User: A leucine on one helix of my target, a Duganella response regulator receiver domain-containing protein, is ringed by nanobody side chains.

Target: MASQLASRKILIVDDNVDSVDLIADLLSMYGHVTAKAYGGAGGIETAIDFQPDVMLVDLGMPEVTGYAVVKKLRQYPQMDDVVMVAYTAWDDATTRKQTSIAGFDEHLAKPADIERLLEVISLTRPKSPVI

Starting nanobody: EVQLQASGGGLVQAGGSLRLSCAASGSSSYIFGMAWYRQSPGKERELVAKSILGLTKYADSVKGRFTISNDAAKNTVDLQMNSLKPEDTAVYYCNAVAVESRTGFEGVKYVWGQGTQVTVSS

Modelled complex:
């Protein structure tokens, strides 16, 4: 039985609508609070409004890439404590270095099952409620 | 390609019961979950019940009256509807979440079955 004390606010940013919807749905059924964005521009906007604990960000989105999302968001001090996870099919050493330089905290290779996603999310610190 | 066949709709008096069944057949895709939605005239389609990877969720309006159950061996999901009310009158649709691989969330497709009418008379 998963702990209720580990609930996180999770934002999923990926241009693959059906994948985002399924991931968000599953994480919500596991007790997390989720938000979705289907592109990089929406991801930036939603991140500021939602104030997530963890972001899962695809790198290869059209127009605004996952790299651009994270680089932009790290300019905001309120995003300093957000765990930024690159969730991508690209898992080579060059890509892992690029994600680290861009400001991602973690790199998760596709494909990953629900247990792997929950594992990566559980490594984050829960955010305190904002008054 | 996954195909869904829904059955079990009909006309029933308030307080009665119906059992809907949805069977998935077809391609080599894996079924992650199945769900029932409904749409009443003039309203948007809403979730009734879902079962994904052994987890279940119900709309508040049907909790305690409806039960979703699945048979993984038959690739079926049933919706047992008890204590029916006129407000439950709707077209009911089954839905499946199919994936290309047992691992990951790539190749996700939401597949819809044909609707089946449920009419609850007072």
């Amino acid at each position: 039985m998963a702990s209720q004390l580990a609930s996180r606010k999770i934002l999923i940013v990926d241009d693959n609508v059906d994948s985002v919807d399924l991931i968000a749905d599953l994480l919500s059924m596991y007790g997390h609070v989720t938000a979705k964005a289907y592109g990089g521009a929406g991801g930036i906007e939603t991140a500021i409004d939602f104030q997530p604990d963890v972001m899962l960000v695809d790198l290869g989105m059209p127009e605004v890439t996952g790299y651009a999302v994270v680089k932009k968001l790290r300019q905001y001090p309120q995003m300093d404590d957000v765990v930024m996870v690159a969730y991508t099919a690209w898992d080579d050493a060059t890509t892992r270095k690029q994600t680290s330089i861009a400001g991602f905290d973690e790199h998760l290779a596709k494909p990953a099952d629900i247990e792997r996603l929950l594992e990566v999310i559980s490594l984050t610190r829960p955010k305190s409620p904002v008054i | 390609e996954v195909q869904l066949q829904a059955s079990g709709g009909g006309l029933v008096q308030a307080g009665g019961s119906l059992r809907l069944s949805c069977a998935a057949s077809g391609s080599s895709s894996y079924i992650f979950g199945m769900a029932w939605y409904r749409q009443s005239p003039g309203k948007e389609r809403e979730l009734v019940a879902k079962s994904i990877l052994g987890l279940t969720k119900y709309a508040d309006s049907v909790k305690g009256r409806f039960t979703i159950s699945n048979d993984a061996a038959k690739n079926t999901v049933d919706l047992q509807m008890n204590s029916l009310k006129p407000e439950d009158t709707a077209v009911y649709y089954c839905n499946a979440v199919a994936v290309e691989s047992r691992t990951g969330f790539e190749g996700v497709k939401y597949v819809w079955g044909q609707g089946t009418q449920v009419t609850v008379s007072s």

What surrounds it?

Model: That is target L22, in a hydrophobic patch with I23, L26, M29 and I114, bordered by acidic D18, D21 and D25 and the P111–D113 loop. All structures and outcomes here are computed, and none is confirmed by experiment. Numbering runs sequentially along each chain; edited residues are the binder's, and their contact partners the target's.

User: What do K50A, T103S and G104Q do?

Model: In CDR2, K50 forms a salt bridge with D25 and lies against M29. In CDR3, T103 rests on P111 and G104 grazes that loop. The variant is predicted to weaken binding greatly, with no reliable pose. Losing the charge pair may contribute.

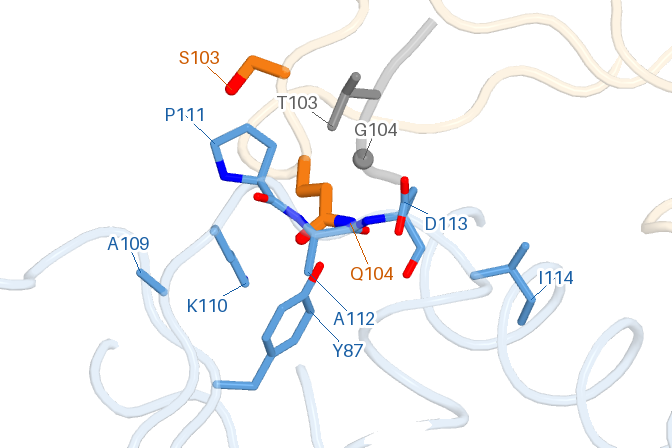
G104Q and T103S overlaid on the earlier pose near target P111–D113, with old side chains gray, new ones orange and target residues blue. In every panel, a dashed line is a polar contact in that particular model; some don't hold up in repeat predictions, and the text doesn't count them.

User: And T56S, T103I and E106R?

Model: T56 skims M29, T103 meets P111, and E106 touches target K110. A large reduction in affinity is expected, and the complex is uncertain. Arginine might repel that lysine.

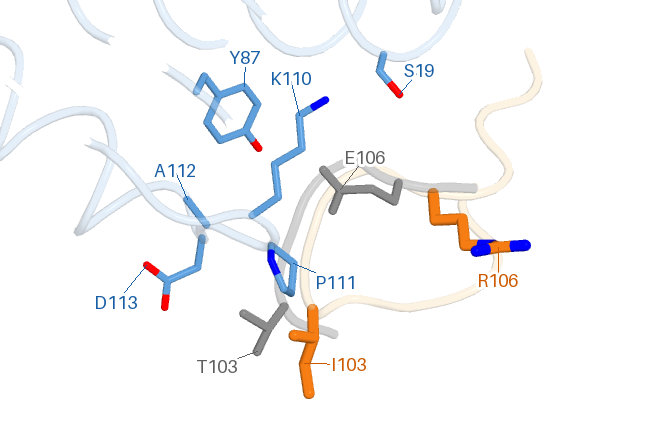
T103I and E106R beside target K110 and P111.

User: What about G104I, F105Y and K109R?

Model: G104 and K109 make only glancing contacts, while F105 nestles among L22, I23, L26, I114 and L117. Predicted binding weakens sharply, leaving no dependable pose. Tyrosine's hydroxyl may be costly to bury in this oily pocket.

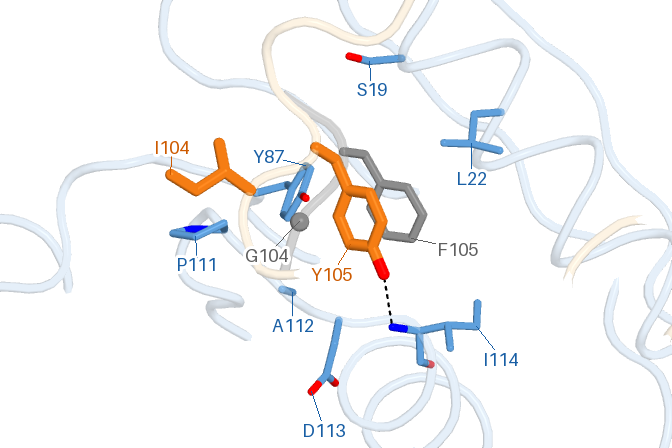
F105Y and G104I near target L22, A112 and I114.

User: How do V108I and Y110R fare?

Model: Late in CDR3, V108 touches D18, S19 and L22; Y110 lies against D18 and D21 and hydrogen-bonds to L22's backbone. The pair is expected to reduce affinity greatly. Placement is unclear, but arginine's charge may not compensate for losing the ring.

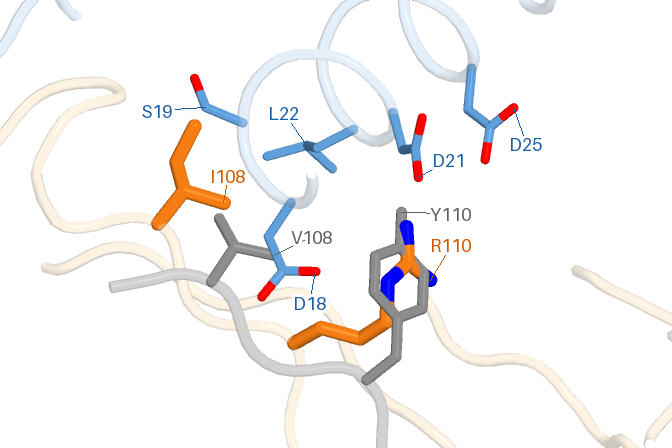
V108I and Y110R facing target D18, D21 and L22.

User: What happens with T103L, G104N and F105L?

Model: T103 and G104 border P111, and F105 fills the pocket. Much weaker binding is predicted. Without a trustworthy pose, the contacts cannot explain why.

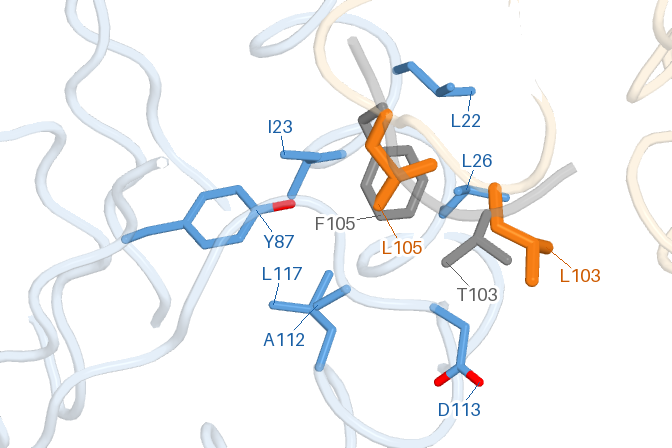
F105L and T103L near target I23, L26 and A112.

User: And G104W with Y110H?

Model: G104 brushes the target loop, and Y110 covers D18 and D21. Affinity is expected to fall steeply, with the geometry unresolved. Tryptophan could crowd the loop, while histidine lacks tyrosine's reach.

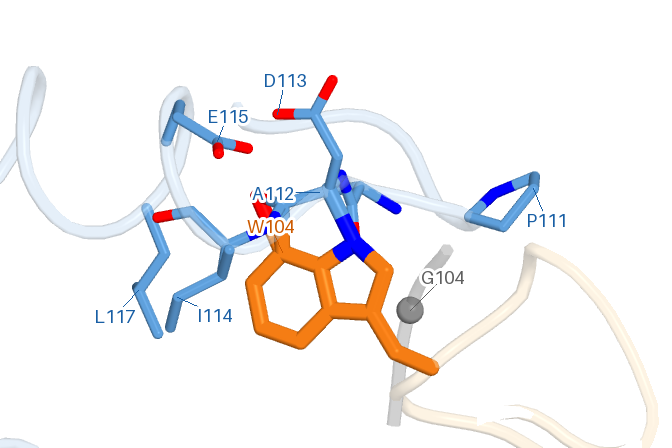
G104W beside target P111–I114.

User: What of I52W, L55F and Y110A?

Model: In CDR2, I52 touches L26 and L55 meets M29 and Y30; Y110 lines the acidic edge. These edits are predicted to weaken binding severely, and no clear pose emerges. Bulky rings may overfill CDR2's space while alanine strips packing elsewhere.

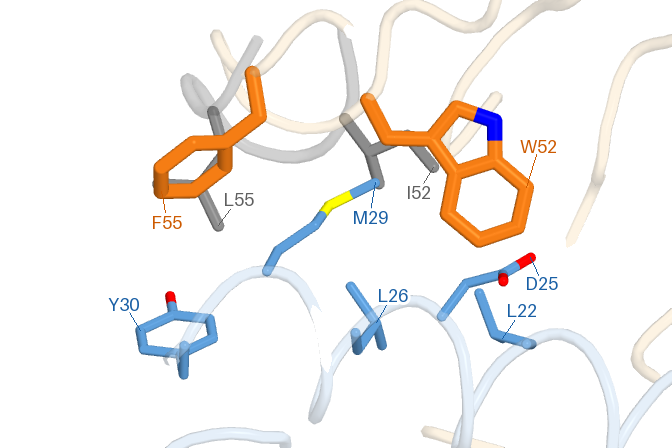
I52W and L55F along target L26, M29 and Y30.

User: How about F32L, V97M and Y110H?

Model: F32 in CDR1 and V97 in CDR3 press against L22, whose backbone bonds with Y110. Expected affinity drops greatly, without a credible pose. Replacing Y110 is a recurring suspect, though not an isolated cause.

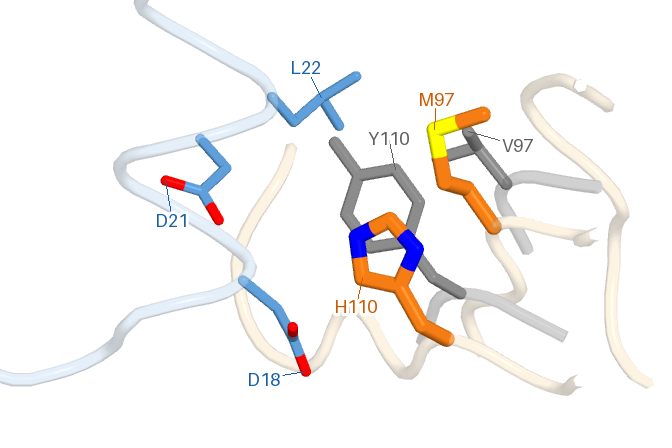
Y110H and V97M around target D18, D21 and L22.

User: What do K57R and G104T do?

Model: K57, in CDR2, hardly reaches M29, and G104 only skirts the loop. This variant is predicted to strengthen binding and becomes the current lead. R57 hydrogen-bonds to S28 and lies on M29, while T104 contacts P111 and A112. Binder F105 trades its backbone bond to S19 for one with A112's backbone. Both ends of the interface plausibly fit more closely.

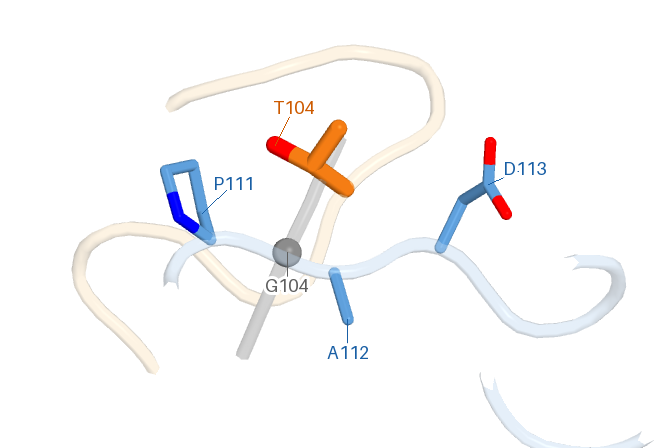
G104T beside target P111, A112 and D113.

User: From there, what about F32L, T103N and F105L?

Model: F32 touches L22, T103 now grazes D113 and I114, and F105 reaches L26 and L117 in the pocket. The combination is expected to enhance affinity and is carried forward. L32 contacts L22 and I114, and N103 bonds backbone to backbone with I114. L105 sits against L22, I23 and I114, keeping the A112 bond, though binder I52 loses L26 and M29. Backbone pairing may offset the smaller pocket residue. Both leucine edits appear in earlier unfavorable variants, so context seems to matter.

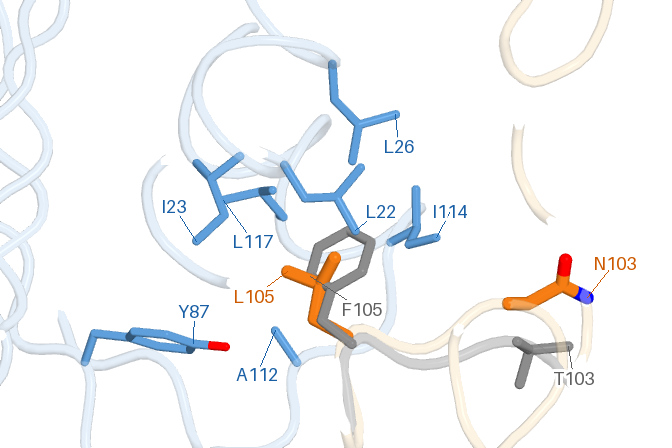
F105L and T103N among target L22, I23, A112 and I114.

User: And L32D, V108E and Y110K?

Model: All three original residues contact L22, and Y110 now also hydrogen-bonds to D25. Binding is predicted to be far weaker than the current lead's, with no settled pose. Surrounding a leucine with charges probably costs too much desolvation.

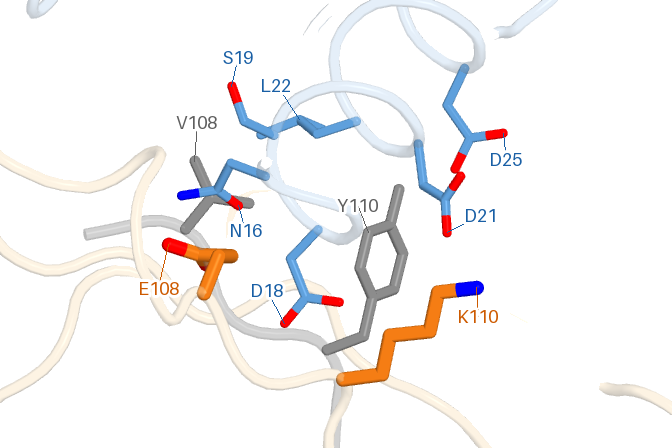
Y110K and V108E overlaid on the earlier pose near target D18, L22 and D25.

User: What follows from L53S, N103P and Y110I?

Model: L53 leans on L26, N103 pairs with I114, and Y110 bonds along the helix. This is expected to reduce affinity drastically. The arrangement is uncertain, but proline cannot donate a backbone hydrogen bond, and losing leucine's bulk and tyrosine's hydroxyl may also hurt.

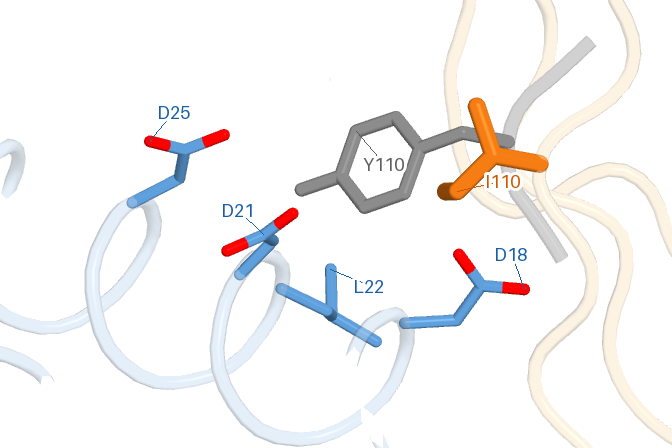
Y110I near target D18, D21 and D25.

User: How do L105V and K109H compare?

Model: L105 occupies the pocket and bonds to A112; K109 brushes D18. The variant is predicted to weaken binding. H109 still brushes D18, and V105 keeps the hydrophobic partners, but its backbone bonds to S19 instead. Shorter, beta-branched valine may shift CDR3.

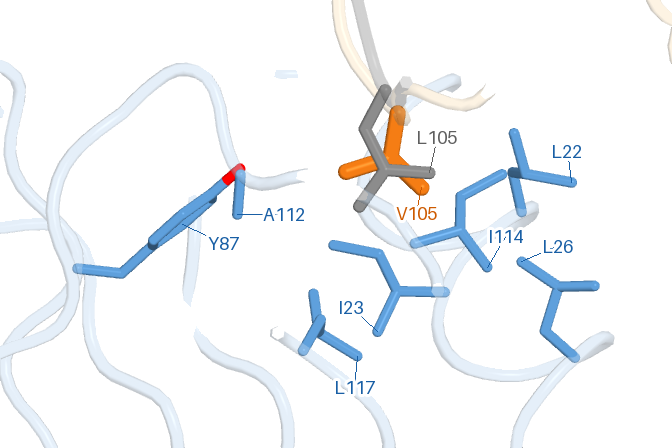
L105V among target L22, I23, A112 and I114.

User: And L55I, R57H and L105P?

Model: L55 touches M29 and Y30, R57 bonds to S28, and L105 to A112. Much lower affinity is expected. I55 keeps its partners, but H57 loses S28, and P105 contacts S19, I23 and I114 without the A112 bond. The missing hydrogen bonds are likely contributors.

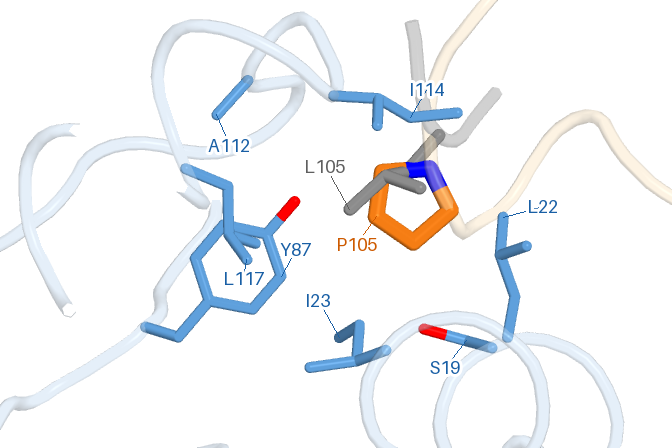
L105P near target S19, I23, A112 and I114.

User: What about R57Q, V97S and V108D?

Model: R57 engages S28 and M29, while both valines flank L22. A major weakening is predicted, with no convincing pose. Polar replacements probably cover L22 poorly, and aspartate could repel target D18.

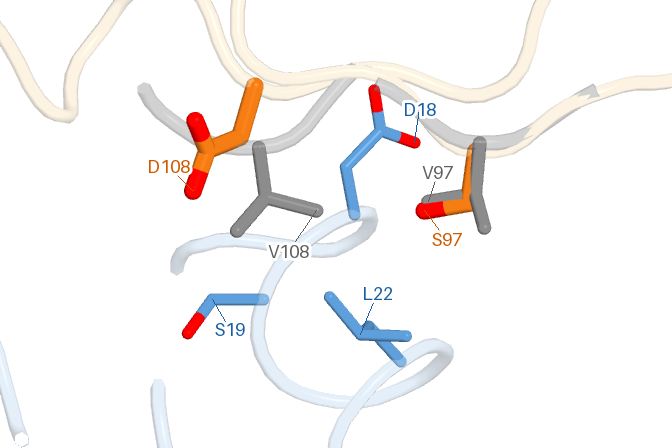
V108D and V97S overlaid on the earlier pose by target D18, S19 and L22.

User: What do L53P, R57G and N103L give?

Model: L53 contacts L26, R57 holds S28, and N103 pairs with I114. They are expected to reduce affinity heavily. No placement is reliable; proline and glycine might unsettle CDR2 besides removing contacts.

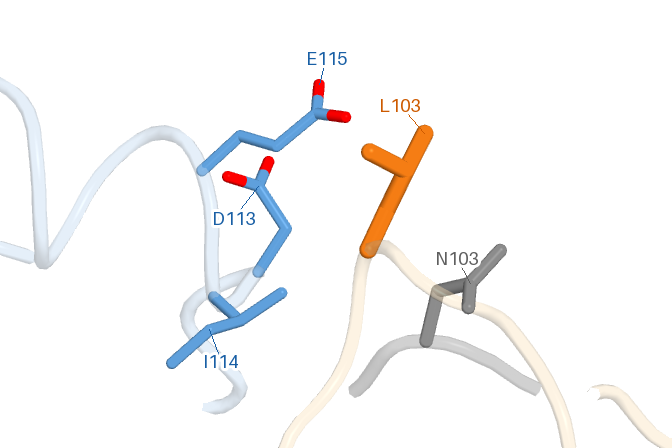
N103L beside target D113, I114 and E115.

User: How about I52L, T56L and E100L?

Model: I52 now rests on D25, T56 skims M29, and E100 in CDR3 has no steady partner. Binding is predicted to strengthen, making this the current lead. L52 spans L22, D25, L26 and M29, although binder L32 loses L22. L56 remains peripheral and L100 unengaged, so leucine's different branching at 52 is the likeliest reason, though no variant isolates it.

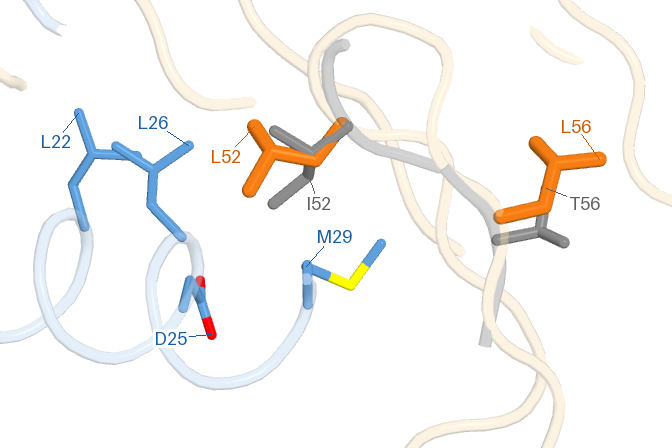
I52L and T56L along target L22, D25, L26 and M29.

User: And E106I with V108Y?

Model: E106 rests on P111, and V108 fits against D18, S19 and L22. The pair is expected to reduce affinity greatly, leaving the pose in doubt. Tyrosine may be too large for valine's niche.

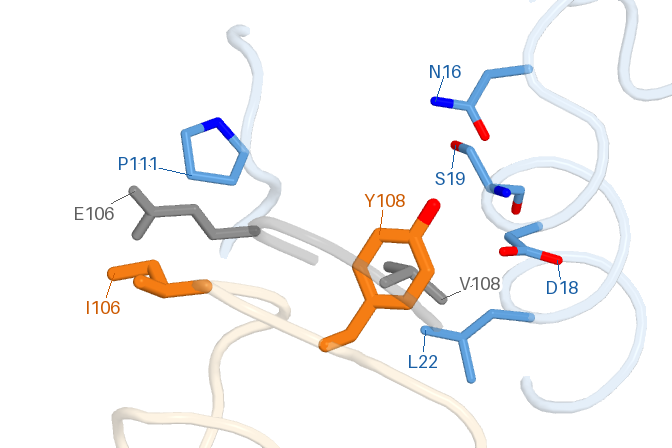
V108Y and E106I near target D18, L22 and P111.

User: Which design is best overall?

Model: The current lead, carrying F32L, I52L, T56L, K57R, E100L, T103N, G104T and F105L. Its interface is confidently modelled, and it is predicted to bind far more strongly than the start.

Final nanobody: EVQLQASGGGLVQAGGSLRLSCAASGSSSYILGMAWYRQSPGKERELVAKSLLGLLRYADSVKGRFTISNDAAKNTVDLQMNSLKPEDTAVYYCNAVAVLSRNTLEGVKYVWGQGTQVTVSS

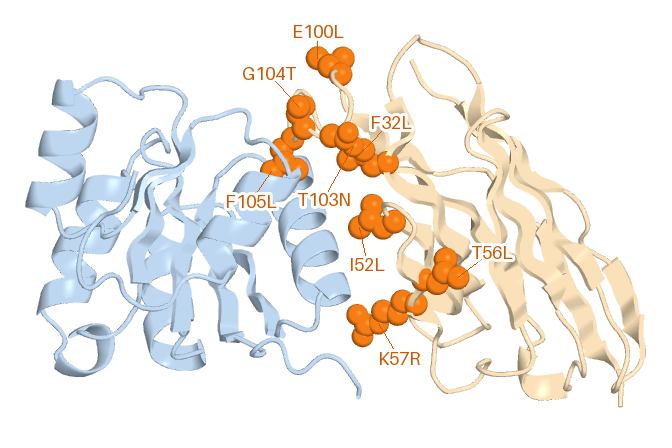
The final complex, with the target pale blue, the binder pale orange and changed side chains as orange spheres.

User: What does this target want from a binder?

Model: The predictions favor medium-sized aliphatic side chains over its hydrophobic patch: binder L32, L52, L53, L55 and L105, with compact V97 and V108 against target L22. Around these, they favor K50 pairing with D25, R57 reaching S28, Y110 along the acidic edge, and backbone bonds from binder 103 and 105 to target I114 and A112.

They disfavor charges around target L22, prolines at contact positions, extra bulk in snug spaces, and replacing Y110. Every variant combines edits, so these preferences remain inferences.